The target is a KTSC domain-containing protein from Pseudomonadota.

Target sequence: MMQAEATMWCDLIQTLGKSMDMIRVTSSAISAIGYDPASMRMKIQFVQGHTYDFCGVPSHVFQGLRDAGSQGRYYNDHIRDRYQC

Starting antibody Fv, with heavy chain (HC) and light chain (LC) each numbered sequentially: VH: DVQLQESGPSLVKPSQTLSLTCSVTGDSVADDNFSWIRKFPGNRLEYMGFVAADGNALYNPSLKSRISITRDTSKNQYYLDLNSVTTEDTATYYCANFSLTYWGQGTLVTVSA VL: DIVLTQSPATLSVTPGNSVSLSCRASQSVSKYLHWYQQKSHESPRLLIKYATERVSGIPSRFSGSGSGTDFTLSINSVETEDFGMYFCQQKLSPITTFGGGTKLEIK

The two are predicted to dock like this:
Amino acid sequence: MMQAEATMWCDLIQTLGKSMDMIRVTSSAISAIGYDPASMRMKIQFVQGHTYDFCGVPSHVFQGLRDAGSQGRYYNDHIRDRYQC
Amino acid sequence: DVQLQESGPSLVKPSQTLSLTCSVTGDSVADDNFSWIRKFPGNRLEYMGFVAADGNALYNPSLKSRISITRDTSKNQYYLDLNSVTTEDTATYYCANFSLTYWGQGTLVTVSA
Amino acid sequence: DIVLTQSPATLSVTPGNSVSLSCRASQSVSKYLHWYQQKSHESPRLLIKYATERVSGIPSRFSGSGSGTDFTLSINSVETEDFGMYFCQQKLSPITTFGGGTKLEIK
């Protein structure tokens, strides 16, 4: 009983792994975004394509993307080519 | 055209703080992230950490208790402070941009009694 | 910590011959693996980003391959200016790490 509970707890921790919470957005170009302030990592999922990773992203840049009137324009103006891993 | 240049002492005594400055031209420490890297005798490279455009920094865990990377946006400079140095901190220190596409010339810092 | 193991430590080659340099990661780094060259008394120079993408201005004799844990830098027809140190770098972790390097030297 105790070993079964410990094994399940360990498995749960391993399956939960380090994953980033994604926020769905309404945009013609971007479907979801996510940010981890501790690692300064951001993910952007584009509508037609893959999810891209960005490194060293200041929190105010992510917040600007999240709150922008146009996420696509904000990306092109403030993120594109700046935070490459 | 981005240029980076390290400056600071070439000799530091054990237990002291090593302090280096990187002067940046062609880019802004207010807008981009900047790194410190060192190369030990024997050609091993160690990434020390970076300071981000918002002033937050991330450090190599091996250095976390001894390292500080800060910036001054009015001077367009960023800094390395490494506390409590030993002879094992003797290395060539480089400043570089975050993508490591632009590097300073490097400065040899020797830690010796 | 993600450890990058480069092999061989030293590679002796006659100019004109081709070589391959290995970088093995202790866990998957996906494609977040970059290659640098450092010649004596110079700063490191980025050659290949994202495992396979040659940086503008880098000669076509340099190429990169691999993903996950096993990566290779290939130099076809080594030239005399190619001798020096080569480092791999992973950028998957929040603080990047480098491999121990391969010294490419004249045979």
């Amino acid at each position: 009983m105790m070993q079964a509970e410990a094994t399940m707890w360990c498995d749960l921790i391993q399956t939960l792994g380090k994953s980033m919470d994604m926020i769905r957005v309404t945009s013609s170009a971007i479907s979801a975004i996510g940010y981890d302030p501790a690692s300064m990592r951001m993910k952007i999922q584009f509508v037609q394509g893959h999810t891209y990773d960005f490194c060293g992203v200041p929190s105010h840049v992510f917040q600007g993307l999240r709150d922008a009137g146009s996420q696509g324009r904000y990306y092109n103006d403030h993120i594109r080519d700046r935070y490459q891993c | 055209d981005v240029q980076l240049q390290e400056s600071g002492p070439s000799l530091v005594k054990p237990s002291q703080t090593l302090s280096l400055t990187c002067s940046v031209t062609g880019d802004s420490v207010a807008d981009d992230n900047f790194s410190w890297i060192r190369k030990f005798p024997g050609n091993r490279l160690e990434y020390m950490g970076f300071v981000a455009a918002d002033g937050n920094a991330l450090y190599n865990p091996s250095l976390k208790s001894r390292i500080s990377i800060t910036r001054d946006t009015s001077k367009n400079q960023y800094y390395l402070d490494l506390n409590s140095v030993t002879t094992e901190d003797t290395a060539t220190y480089y400043c570089a941009n975050f993508s490591l596409t632009y590097w300073g010339q490097g400065t040899l810092v020797t830690v010796s009694a | 910590d993600i450890v990058l193991t480069q092999s061989p430590a030293t590679l002796s080659v006659t100019p004109g011959n081709s070589v391959s340099l290995s970088c093995r990661a202790s866990q998957s780094v996906s494609k977040y693996l970059h290659w640098y060259q450092q010649k004596s008394h110079e700063s490191p120079r980025l050659l290949i980003k994202y495992a396979t993408e040659r940086v503008s201005g880098i000669p076509s004799r340099f190429s990169g391959s691999g993903s996950g844990t096993d990566f290779t830098l290939s130099i076809n027809s080594v030239e005399t200016e190619d001798f020096g140190m080569y480092f791999c770098q992973q950028k998957l972790s929040p603080i990047t790490t480098f491999g121990g390097g391969t010294k490419l030297e004249i045979k």

All structures here are predicted, and every binding outcome is computed from them rather than measured.

The first design pairs HC D32R with LC S93H. HC D32 forms a salt bridge with target R82, while LC S93 grazes target R41. Once both are introduced, predicted binding is about the same, and the start remains the running best. HC R32 lies against target R82 and hydrogen-bonds to the backbone of target D81, which may offset the lost bridge and the like charges. LC H93 finds no lasting partner.

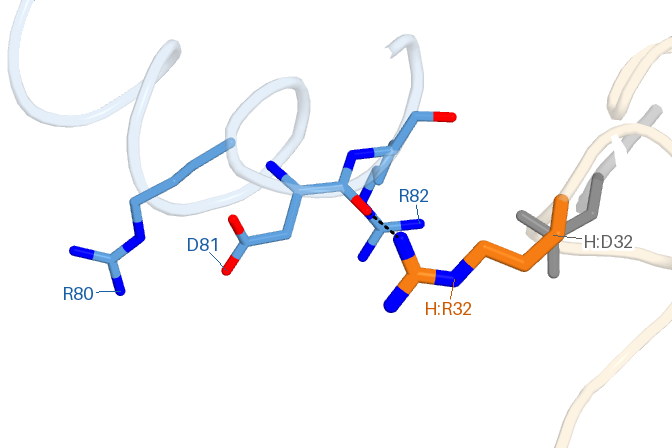
HC D32R near target R80, D81 and R82, with the old side chain gray, the new one orange and target residues blue. Dashes in these pictures mark polar contacts in a single prediction; the description keeps to bonds found in a majority of the models.

HC N33Y replaces an asparagine that hydrogen-bonds to the backbone of target G56. This binder is predicted to underperform the running best, and its pose is uncertain. A small polar side chain so close to the target backbone probably leaves little room for a ring.

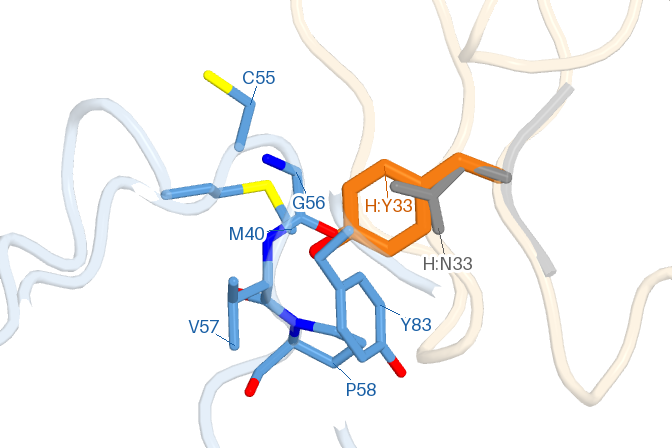
HC N33Y, laid onto the earlier pose, with target M40, C55, G56, V57, P58 and Y83.

LC S93H now comes alone, removing the serine that grazes target R41. Assessed this way, the binder falls behind the running best in predicted binding and has no reliable pose. So faint a contact does not explain the loss, but HC D32R may have compensated for it in the first design.

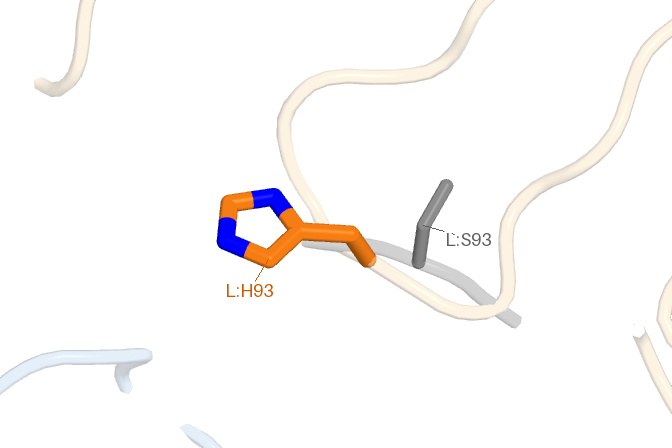
LC S93H, with no target residue close enough to draw.

HC D31S and LC L92Y alter residues whose backbones hydrogen-bond to target R82 and R41, respectively. With these mutations the binder is predicted to bind more tightly and becomes the running best. Both bonds survive, as backbone bonds can when side chains change. LC S93 adds its own backbone bond to target R41, while HC L58 loses its packing against target M40. A firmer hold on target R41 may explain the gain, though neither mutation is isolated.

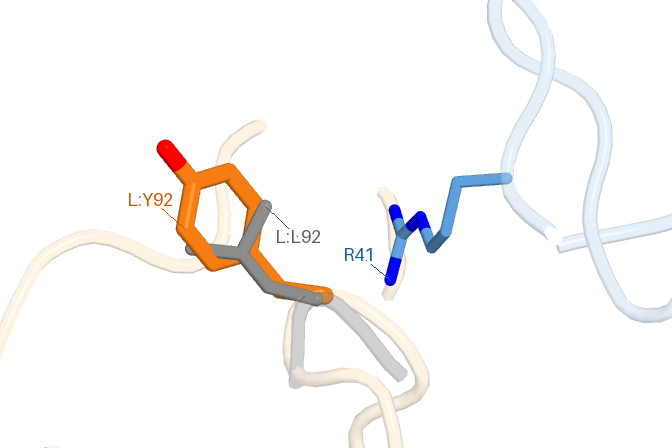
LC L92Y beside target R41.

The next design combines HC L58S and HC F98I. HC L58 brushes target A38 and S39, and HC F98 rests against target C55 and G56. This binder's predicted binding is far below the running best, with no dependable pose. Both mutations shrink nonpolar side chains, and a branched isoleucine may cover the glycine backbone less well than a flat ring, but either could be responsible.

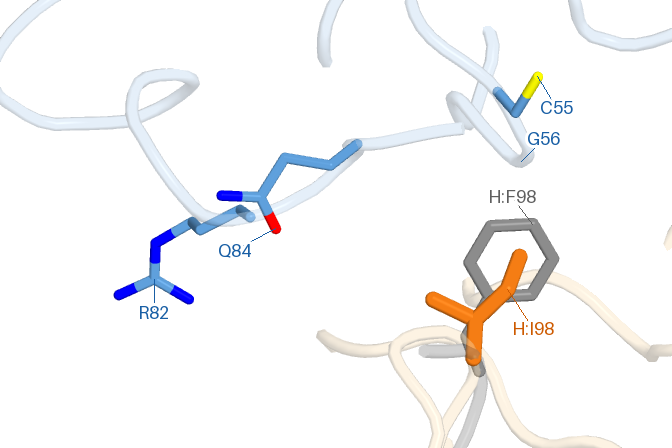
HC F98I with target C55, G56, R82 and Q84.

LC P94A replaces a proline lying against target S39. On assessment, the binder is predicted to perform like the running best, and the mutation is set aside. Alanine keeps the contact, suggesting that a small side chain suffices here.

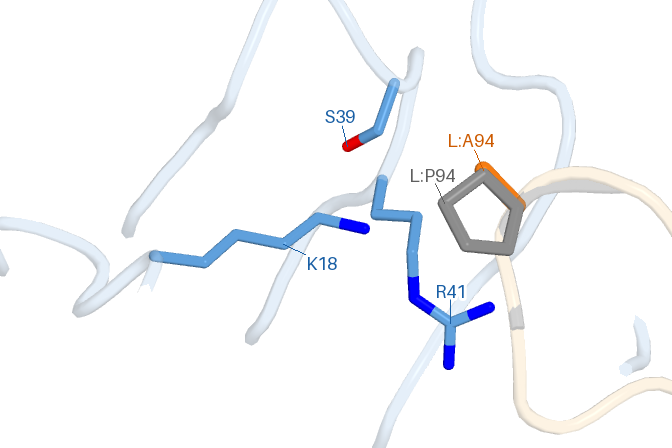
LC P94A with target K18, S39 and R41.

HC D32K comes with LC K91S. HC D32 holds the salt bridge to target R82, and LC K91 meets target C85 while its backbone bonds to target R41. Once these are introduced, predicted binding is far weaker and the pose is unreliable. Serine probably cannot reach target C85. Charge reversal at HC 32 is an incomplete explanation, since arginine was tolerated there, although lysine may behave differently.

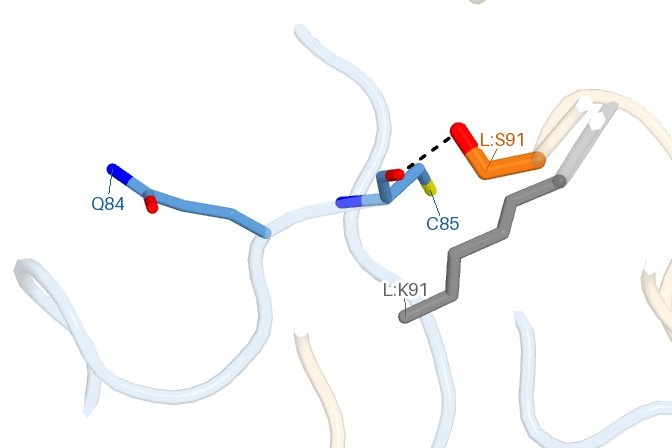
LC K91S with target Q84 and C85.

HC N33F and LC Y32L change two hydrogen-bonding residues. HC N33 bonds to the backbone of target G56, while LC Y32 bonds to target D53 and lies against both D53 and C85. The binder carrying them is predicted to underperform the running best by a wide margin, and cannot be placed with confidence. Neither new side chain can hydrogen-bond, so two polar anchors are probably lost together.

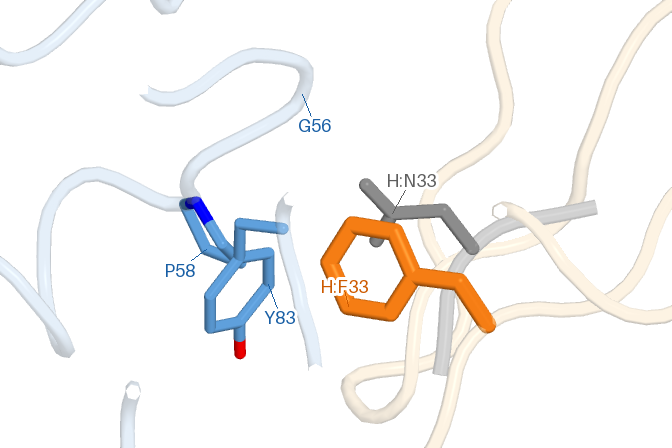
HC N33F with target G56, P58 and Y83.

HC N56S is paired with LC P94A. HC N56 just reaches target M40, and LC P94 sits against target S39. Assessed together, they improve predicted binding and give a new running best. Both contacts persist, while HC A52 loses its packing against target M40 and LC S93 its bond to target R41. Since LC P94A alone made little difference, HC N56S probably matters, alone or in combination, but the contacts do not show why.

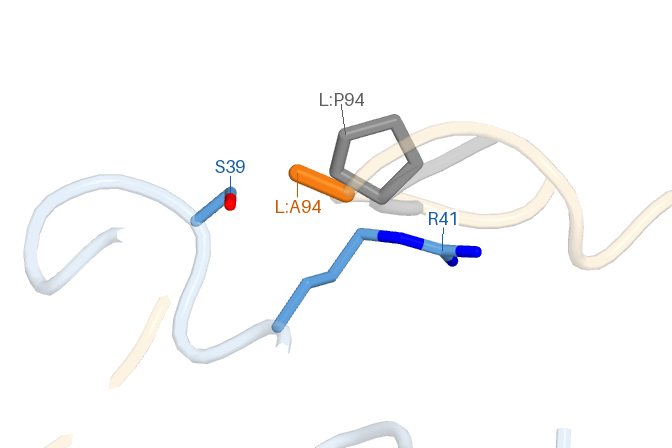
LC P94A with target S39 and R41.

HC S31D restores the starting aspartate, alongside HC F50Y. The backbone of HC S31 bonds to target R82, and HC F50 covers target M40 and G56. With both in place, the binder is expected to be far weaker and has no trustworthy pose. Aspartate was compatible with the starting pose, so suspicion falls on burying a tyrosine hydroxyl without a partner, though this is not tested alone.

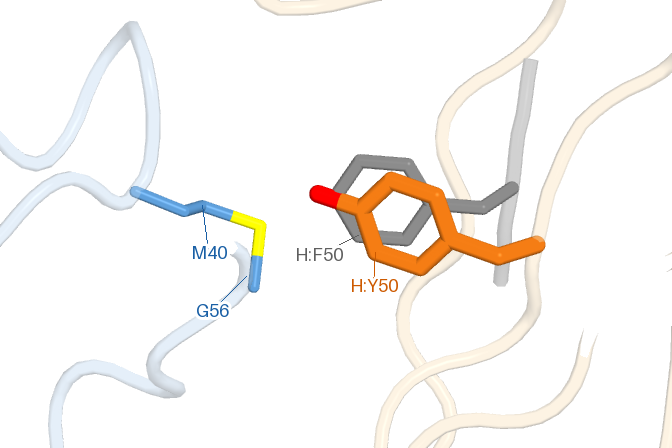
HC F50Y with target M40 and G56.

HC F98W comes with LC S93H. HC F98 rests against target C55 and G56, and LC S93 has only a glancing contact with target R41. This binder is predicted to outperform the running best and takes its place. The pose shifts. HC W98 spans target G56, R82 and Y83, hydrogen-bonding to the backbones of R82 and Q84 and to the Q84 side chain. LC H93 now meets target S39.

HC N33 trades its bond to target G56 for one to the R82 backbone and also contacts Y83. HC F50 moves from target M40 to P58, and HC D32 loses its salt bridge. Tryptophan's broader ring and its NH donor plausibly drive the gain, since LC S93H alone did poorly on the starting design, but the two mutations are not separated here.

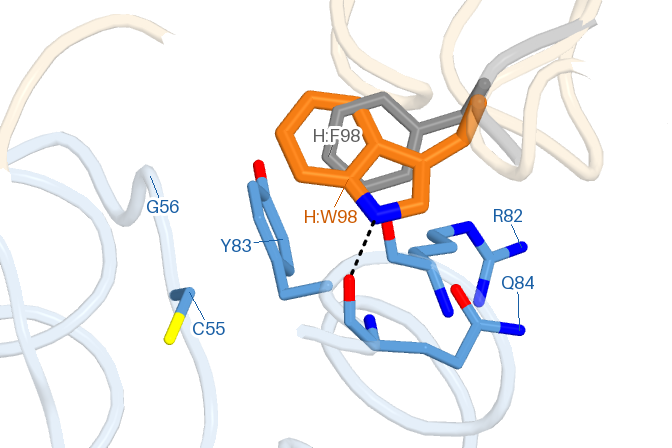
HC F98W, with the old binder laid onto the new pose, beside target C55, G56, R82, Y83 and Q84.

The next design carries HC N33W and LC K91E. HC N33 bonds to the target R82 backbone and touches Y83, while LC K91 lies against target C85. On assessment, predicted binding falls far short of the running best, and the pose is uncertain. Tryptophan may crowd the target loop, and glutamate may be repelled by the terminal carboxylate of target C85. Either could account for the loss.

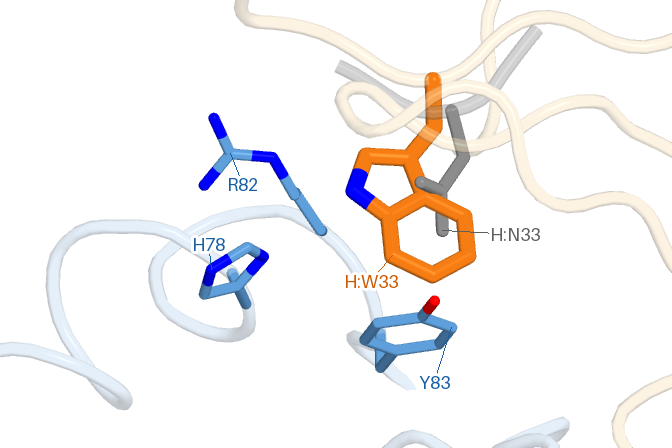
HC N33W, laid onto the earlier pose, with target H78, R82 and Y83.

HC N33R and HC S56D replace the asparagine at target R82 and Y83 and a serine that now hydrogen-bonds to target H60. Once they are introduced, the binder is modelled as far weaker, with no settled pose. Arginine can donate hydrogen bonds but is much longer than asparagine, so crowding again seems plausible. The aspartate could also disturb the bond to target H60.

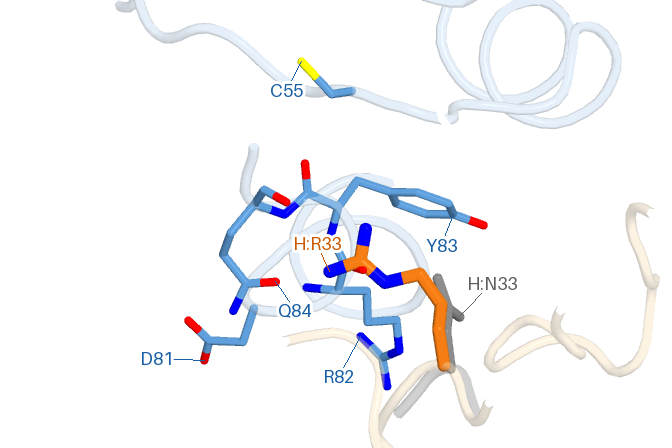
HC N33R, laid onto the earlier pose, with target C55, D81, R82, Y83 and Q84.

HC D32R returns alone, at a point where the aspartate only skims target D81 and R82. This binder is predicted to outperform the running best and is carried forward. There is no longer a salt bridge to sacrifice, which may be why the mutation helps now. Its only notable interaction is a like charge near target R82, so the contacts do not explain the gain itself.

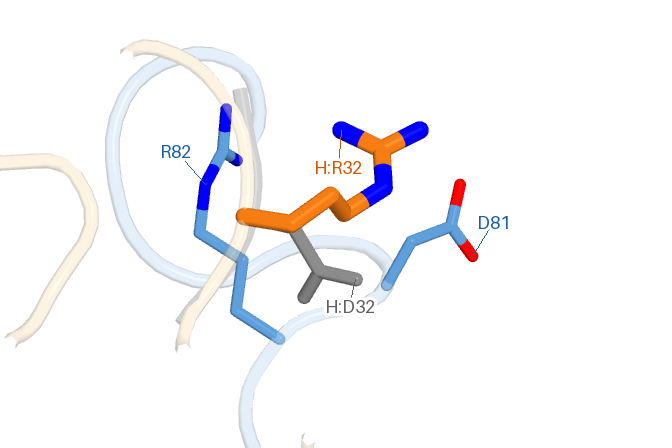
HC D32R with target D81 and R82.

HC S99R changes a serine with no persistent target contact. When assessed, the binder is predicted to perform like the running best, so serine stays. The arginine reaches target Q84, but the contact may only repay the cost of ordering a long, flexible side chain.

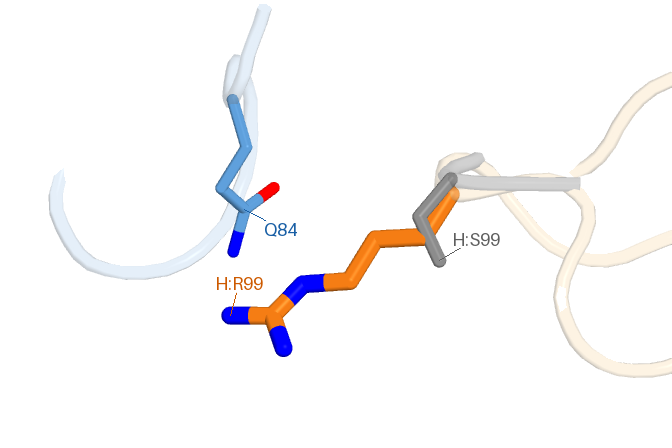
HC S99R, with the old binder laid onto the new pose, beside target Q84.

The best design overall carries HC D31S, D32R, N56S and F98W with LC L92Y, S93H and P94A. It is predicted to bind far better than the start, and its interface is modelled with confidence.

Its sequence: VH: DVQLQESGPSLVKPSQTLSLTCSVTGDSVASRNFSWIRKFPGNRLEYMGFVAADGSALYNPSLKSRISITRDTSKNQYYLDLNSVTTEDTATYYCANWSLTYWGQGTLVTVSA VL: DIVLTQSPATLSVTPGNSVSLSCRASQSVSKYLHWYQQKSHESPRLLIKYATERVSGIPSRFSGSGSGTDFTLSINSVETEDFGMYFCQQKYHAITTFGGGTKLEIK

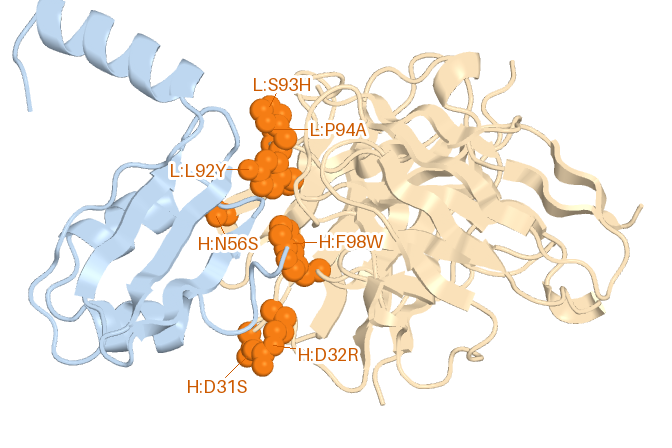
The whole final complex, with the target pale blue, the binder pale orange and side chains that differ from the start as orange spheres.

The predictions favor a binder that grips the target's C-terminal loop, R82 to C85, through packing and hydrogen bonds to its backbone. That means a broad aromatic donor, tryptophan, at HC 98 and a compact amide, asparagine, at HC 33. LC Y32, H34, Y50 and K91 surround target C85, with the LC Y32 hydroxyl also bonding to target D53.

Around this core, the favored design has nonpolar HC F50 and L58 against target P58, and short polar HC D54 and S56 bonding to target H60. LC Y92 engages target R41, while LC H93 and a small LC A94 meet target S39. Serine at HC 31 keeps the backbone bond to target R82, and no salt bridge to that arginine appears necessary. Arginine at HC 32 and histidine at LC 93 are favored only in context, so both need reassessing if the pose moves.

The clearest thing to avoid is a larger residue at HC 33, where every replacement is predicted to bind worse. Replacing LC K91 or Y32, shrinking HC 58 or 98, adding a hydroxyl at HC 50, and placing lysine at HC 32 or aspartate at HC 56 also look risky, though that evidence comes only from paired mutations.